Mutating a minibinder against the G domain of MnmE

A proline, the first of a consecutive pair in a surface loop, is the landmark of this site on the TrmE-type G domain of the tRNA modification GTPase MnmE from Xylella fastidiosa. All structures and effects described here come from computation, and none has been checked at the bench.

The target sequence is: GLYTVLVGPPNVGKSSLLNALIGSDRAIVTDVPGTTRDTLRESVHFHGLEFVLVDTAGLREEGDAIEREGMRRTLNELQRADLALVVLDACDPQIGSLALADALTSVPRVLWIHNKLDLLTEPPSALDTDVIPVSAMTGAGLETLKTRLRTLLL

The starting binder, 66 residues long, is: NSLSPERREEIRRELRAKYAELKAKYGPEELVEFYLVLWLKELVPGENLEAAYQVFREVMAEIMAQ

Backbone model:
């Protein structure tokens, strides 16, 4: 299976999106051993994928030694990832960290997920095939995301 | 504050018909689903939105499985 890292800024709905993916396909959720207090990890199996959820809520590029260590741990997870799912807010789809943006360039496959589609007042771009707009709230875009994930396993 | 079984079935029929219309009009799935959710909100004003979204998720899973 693919070692998949789910990453993004705080409050973009990463956990809600993961729960929506699990609930739709009845995947089994298991905790990931070895989780540090600076990152949240949940191991989820979905059609041969193993998801590790990495929450960047407590991580800043600037800050004390603890915050910088948390950022280093997150970047290390990305360096080991087969696939990164980058979850951004559809209303403000900015990654917000140069270090994370740089680390993503080393990941073999990256899918960009713009969550909270239900809050947009303008339609999403139809021509950007690297971006999957979704709403964990309504379920919009989830089947497209699942299809893309299944395709990556082939 | 849930939706009745009859109302759920009505919403399912309406969603499928509207999906087909929007798919023919727009094509790209992300546009179709964006407009479909907007239309669904107008179909169920003042009703249980979470229940309507559950119906939406079920219908989309069925459509994409075909």

That proline is the target's P123, in a loop running from L120 to A126. A second target loop, M137 to G141, forms the other side of the site. The binder lays its second helix across both loops and its third along the latter.

The first mutant, F34W with Y53D, is predicted to bind far worse than the start. Originally the binder's F34, on the second helix, lies against target L117, L120 and E122 to P124, while its Y53, on the third, covers target M137 and T138. The mutant cannot be placed reliably. A carboxylate may be a poor neighbour for methionine, but the two mutations are not separated here.

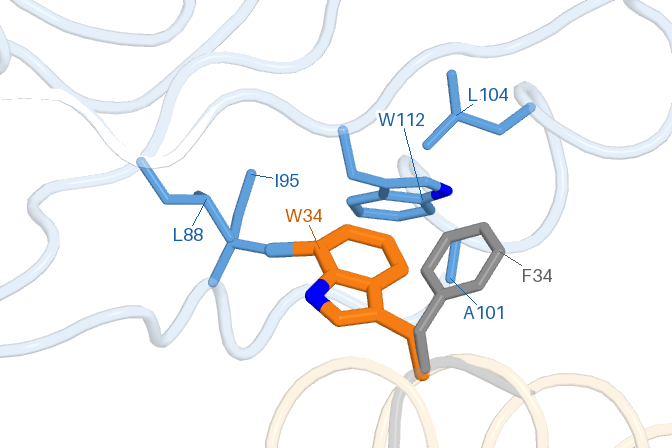
F34W, with the old binder laid onto the new pose, shows the old side chain in gray, the new in orange and target residues, including L88, L104 and W112, in blue. Each close-up shows one of several predicted models, with close polar atoms joined by dashes; the text follows the consensus of the predictions, so the two can differ.

Combining E30S, F34H and A61P is also predicted to weaken binding greatly. The binder's E30 had rested on target P124 and P133, and its A61 had grazed target E143; now no dependable arrangement emerges. Histidine is more polar than phenylalanine, and proline tends to break a helix, so either could contribute.

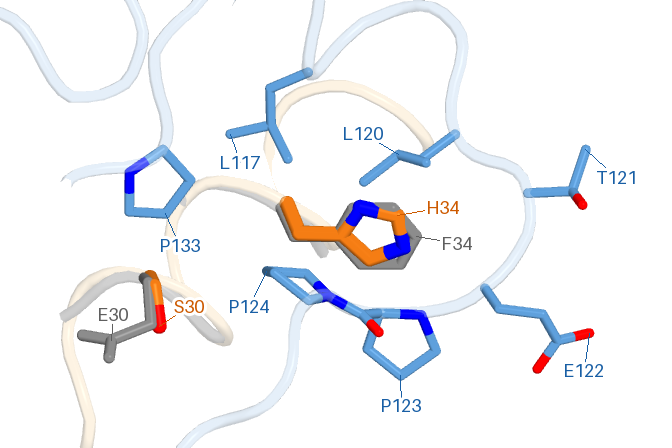
F34H and E30S are shown with target L117, L120 to P124 and P133.

With L31A, F34W and K41R, the design is predicted to bind better. The binder's W34 keeps the phenylalanine's partners, reaches target T121 and hydrogen bonds to the backbone of target L120. Its A31 and P28 let go of target A126, and its R41 only brushes target D118 and T138. The indole, larger than a phenyl ring and carrying an NH donor, is the likeliest explanation, though it is not tested alone. All three mutations are carried forward.

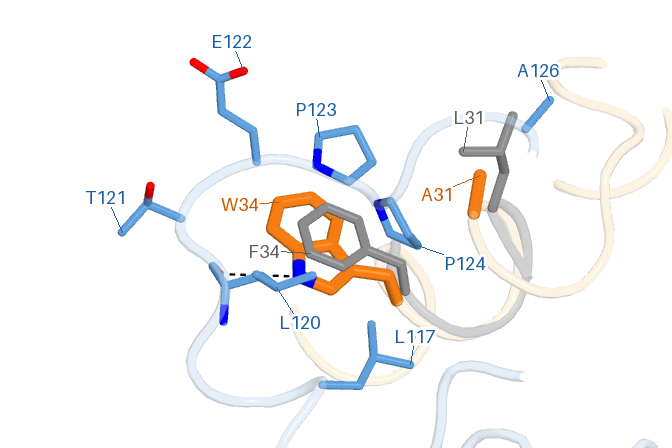
F34W and L31A appear beside target L117, L120 to P124 and A126.

E33S with A61H is predicted to bind much worse than the best design so far. On the second helix, the binder's E33 had hydrogen bonded to the backbone of target G141, whereas serine merely sits against target A140. The binder's H61 gains a hydrogen bond to target E143 and its R41 a salt bridge to target D118, so perhaps losing the glutamate outweighs these additions.

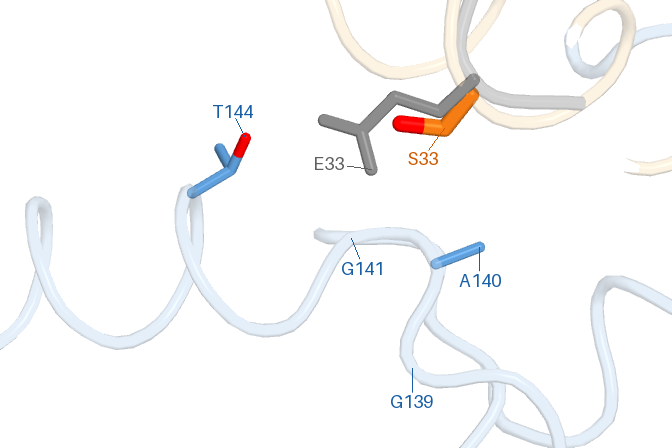
E33S is shown with target G139, A140, G141 and T144.

R57V and M60V, both on the third helix, are predicted to weaken binding sharply. The binder's R57 had hydrogen bonded to the backbone of target M137 and lain along T138 and G139, while its M60 hardly reached target E143. No convincing pose remains. Valine cannot reproduce arginine's reach or bonding, and two beta-branched residues may also destabilize the helix.

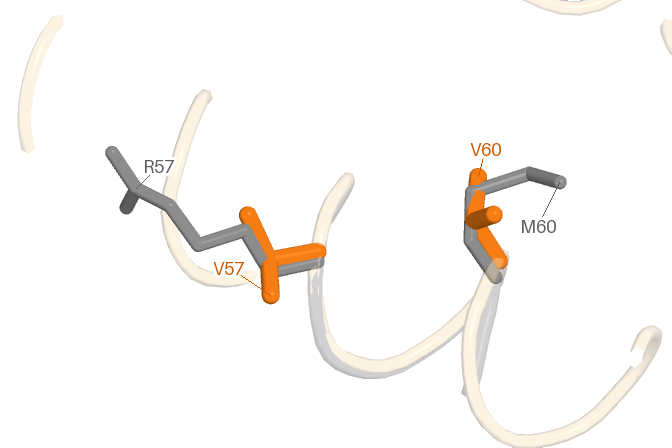
R57V and M60V are shown with the old binder laid onto the new pose and no target residue near enough to draw.

The mutant carrying E30D and L38K is predicted to bind better. The binder's D30 meets target P124 and P133 just as glutamate did, and its K38, further along the second helix, has no lasting partner. The visible gain is elsewhere, a salt bridge from binder R41 to target D118, so the effect may be indirect. Both mutations are kept.

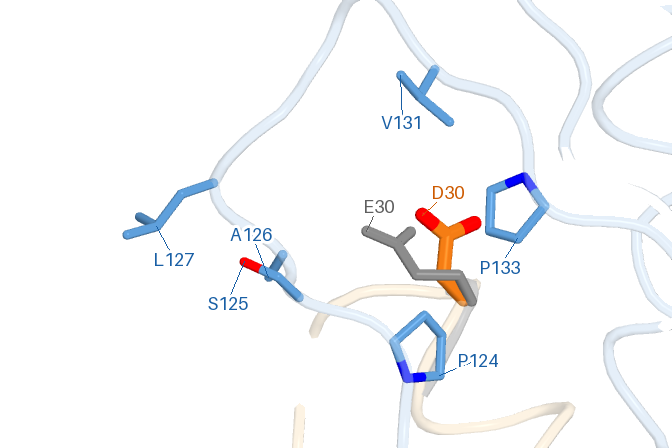
E30D is drawn among target P124 to L127, V131 and P133.

R41K with Y53N leaves predicted binding about the same. The salt bridge goes, and the binder's N53 keeps target T138 but loses M137. Meanwhile its K38 hydrogen bonds to the backbones of target D118 and L120, and its R57 to that of target A136, which may compensate. Neither mutation is kept.

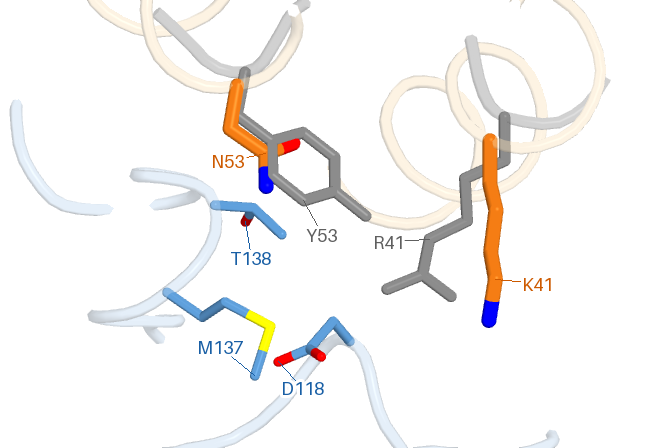
Y53N and R41K appear with target D118, M137 and T138.

A31L together with M64K is predicted to bind far worse. The restored leucine leans on target P124, and the lysine, near the end of the third helix, contacts target E143 as methionine did. However, binder D30 loses target P124, binder Y53 loses target M137, and the R41 salt bridge to the target breaks. This suggests a shift across the interface, which either mutation could cause.

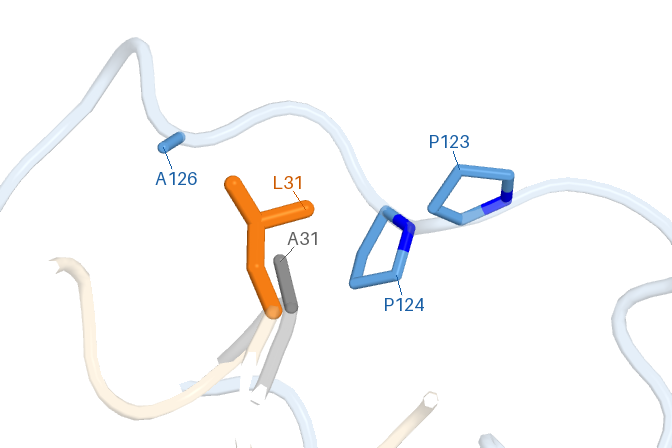
A31L is shown beside target P123, P124 and A126.

Pairing W34A with R41K is predicted to weaken binding severely. A methyl group cannot cover the target's leucines and prolines as the indole does, or hydrogen bond to target L120, and the binder finds no reliable position. Since R41K was tolerated alongside Y53N, the missing ring is the probable cause.

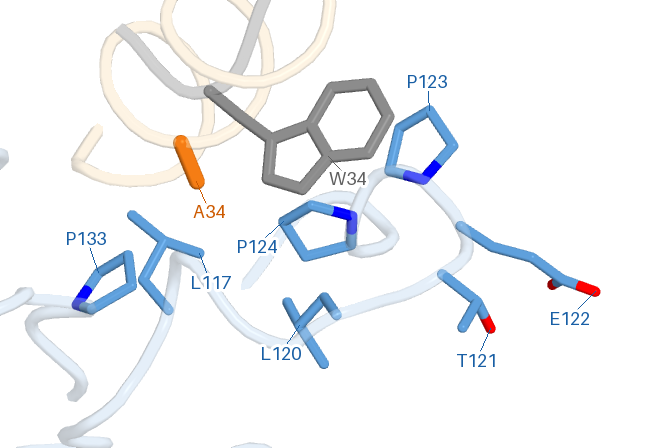
W34A is drawn with target L117, L120 to P124 and P133.

Predicted binding is essentially unchanged by D30E and Q54E, and they are not retained. Either acid at binder position 30 rests on target P124 and P133, and position 54, on the third helix, makes no persistent contact before or after. The length of the acid at 30 therefore seems to matter little.

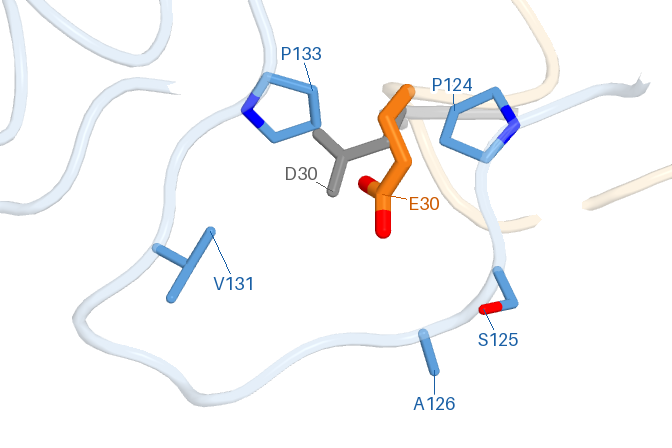
D30E appears with target P124 to A126, V131 and P133.

The E29T and Y35V mutant is predicted to bind much worse. Binder position 29 only skims target T144 with either side chain, but the binder's Y35 had lain against target P123, and valine loses that contact. Aromatic rings pair well with proline, which makes Y35V the stronger suspect.

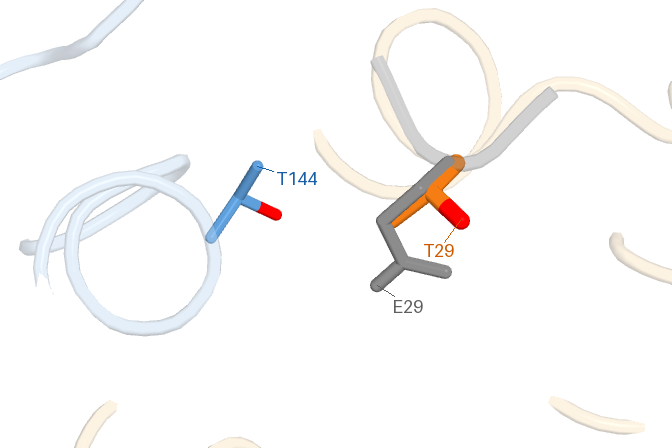
E29T is shown next to target T144.

Y53N with M60K is predicted to weaken binding greatly. The binder's Y53 had covered target M137 and T138, and the mutant has no trustworthy pose. Y53N was tolerated earlier, so suspicion falls on M60K or the combination, although the methionine's marginal contact with target E143 does not explain so large a loss.

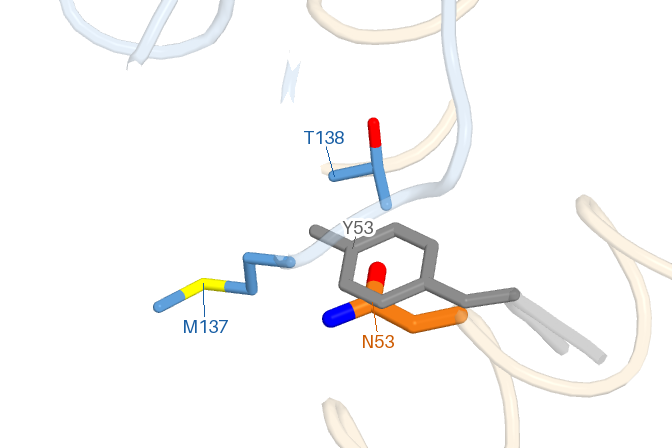
Y53N is drawn with target M137 and T138.

I11L and E29Q are predicted to strengthen binding slightly. Binder position 11, on the first helix, has no regular contact with the target, and Q29 skims target T144 as glutamate did. The binder's A61 now settles against target E143, but the contacts offer no clear cause for this small gain. Both mutations join the best design so far.

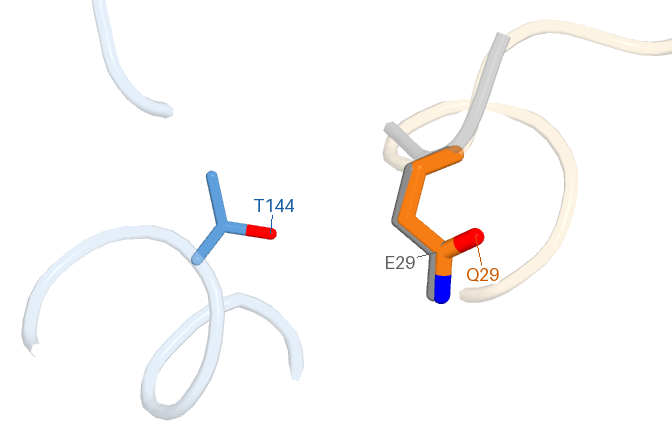
E29Q appears beside target T144.

With R41K and Y53D, the design is predicted to bind far worse. The binder's R41 had held target D118 by a salt bridge and a backbone hydrogen bond, and the mutant cannot be positioned with confidence. The near-neutral result for R41K with Y53N, on a slightly different background, suggests that the trouble is a negative charge beside target M137 and T138.

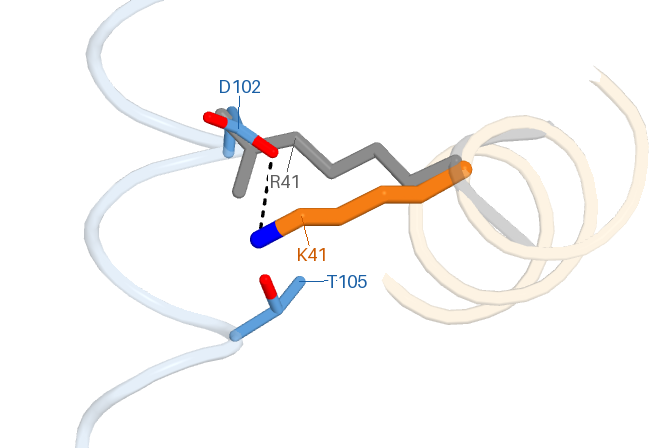
R41K is shown with target D102 and T105, the old binder laid onto the new pose.

E33L plus Y53T is likewise predicted to weaken binding by a wide margin. Leucine cannot make the glutamate's hydrogen bond to target G141, and threonine offers target M137 much less surface than tyrosine. No credible pose survives, possibly because both mutations undermine contact with the same loop.

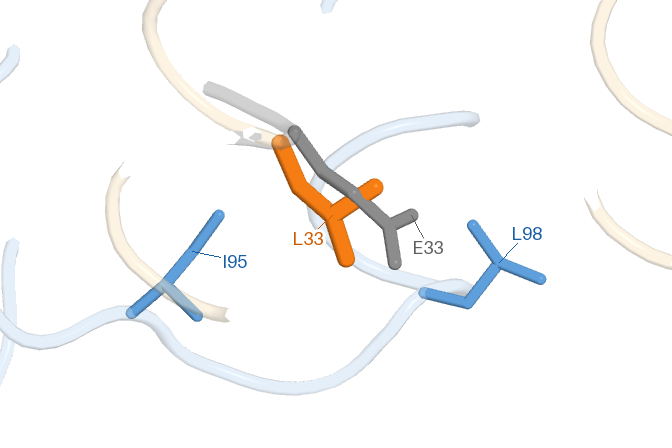
E33L is shown with target I95 and L98, the old binder laid onto the new pose.

The triple mutant D30S, Y53N and F56K is predicted to bind worse. The binder's S30 keeps target P133 but loses P124, and its N53 again gives up target M137. On the third helix, its F56 had covered target G139 and A140, whereas lysine hydrogen bonds to the backbone of target T138. The new polar contact apparently does not repay the lost packing.

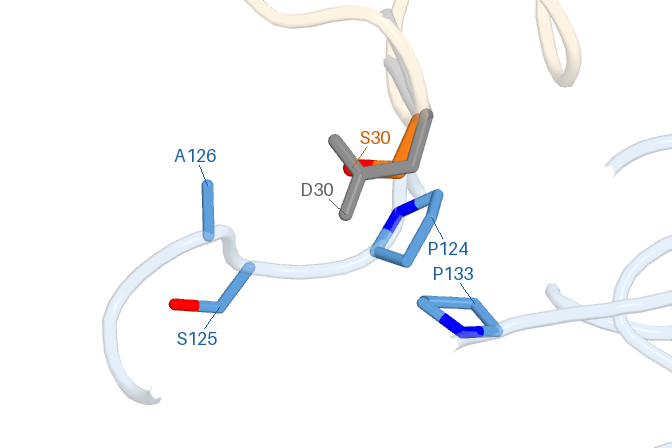
D30S is drawn with target P124 to A126 and P133.

E33Q, R41K and Y53N together are predicted to bind far worse. The contacts change much as they did for R41K and Y53N alone, which points to E33Q, although the background now includes I11L and E29Q. The binder's Q33 still hydrogen bonds to target G141, so the contacts do not explain the drop. Perhaps the charge itself matters, a carboxylate being a stronger acceptor than an amide.

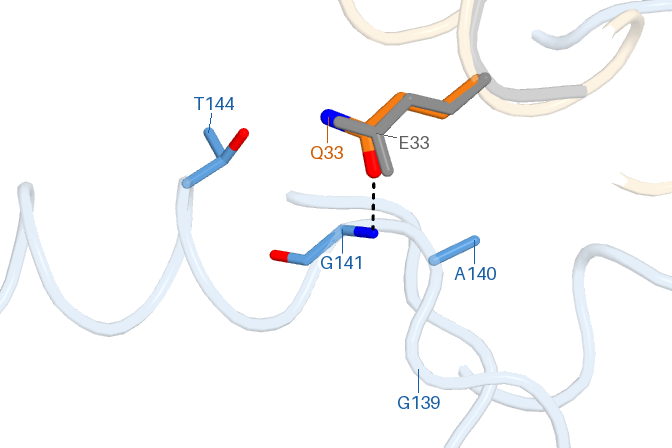
E33Q appears with target G139, A140, G141 and T144.

The best design overall carries I11L, E29Q, E30D, L31A, F34W, L38K and K41R. It is predicted to bind far better than the start, with a confidently modelled interface.

Its sequence is: NSLSPERREELRRELRAKYAELKAKYGPQDAVEWYLVKWLRELVPGENLEAAYQVFREVMAEIMAQ

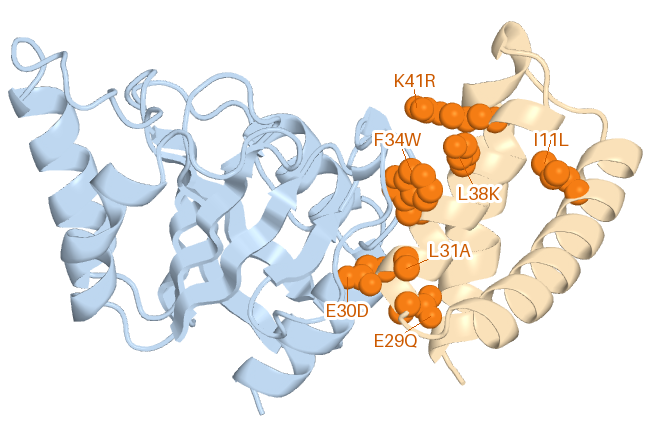
The whole final complex shows the target in pale blue and the binder in pale orange, with side chains that differ from the start as orange spheres.

Against the target's proline loop, the predictions favor aromatic side chains: tryptophan at binder position 34, spanning target L117 and L120 to P124 and bonding to the L120 backbone, and tyrosine at binder position 35, against target P123. Nearby on the binder, either acid serves at 30, and alanine appears preferable to leucine at 31. Arginine at 41 pairs with target D118, though that bridge seems dispensable in at least one setting.

Against the target's M137 to G141 loop, they favor glutamate at binder position 33 and arginine at 57 to engage the backbone, with tyrosine at 53 and phenylalanine at 56 supplying packing. They argue against a small or more polar residue at 34, any tested replacement of the glutamate at 33, aspartate at 53, lysine in place of the methionines at 60 and 64, and new valines or prolines in the contacting helices. Because every mutant carries several mutations, each of these preferences remains an inference.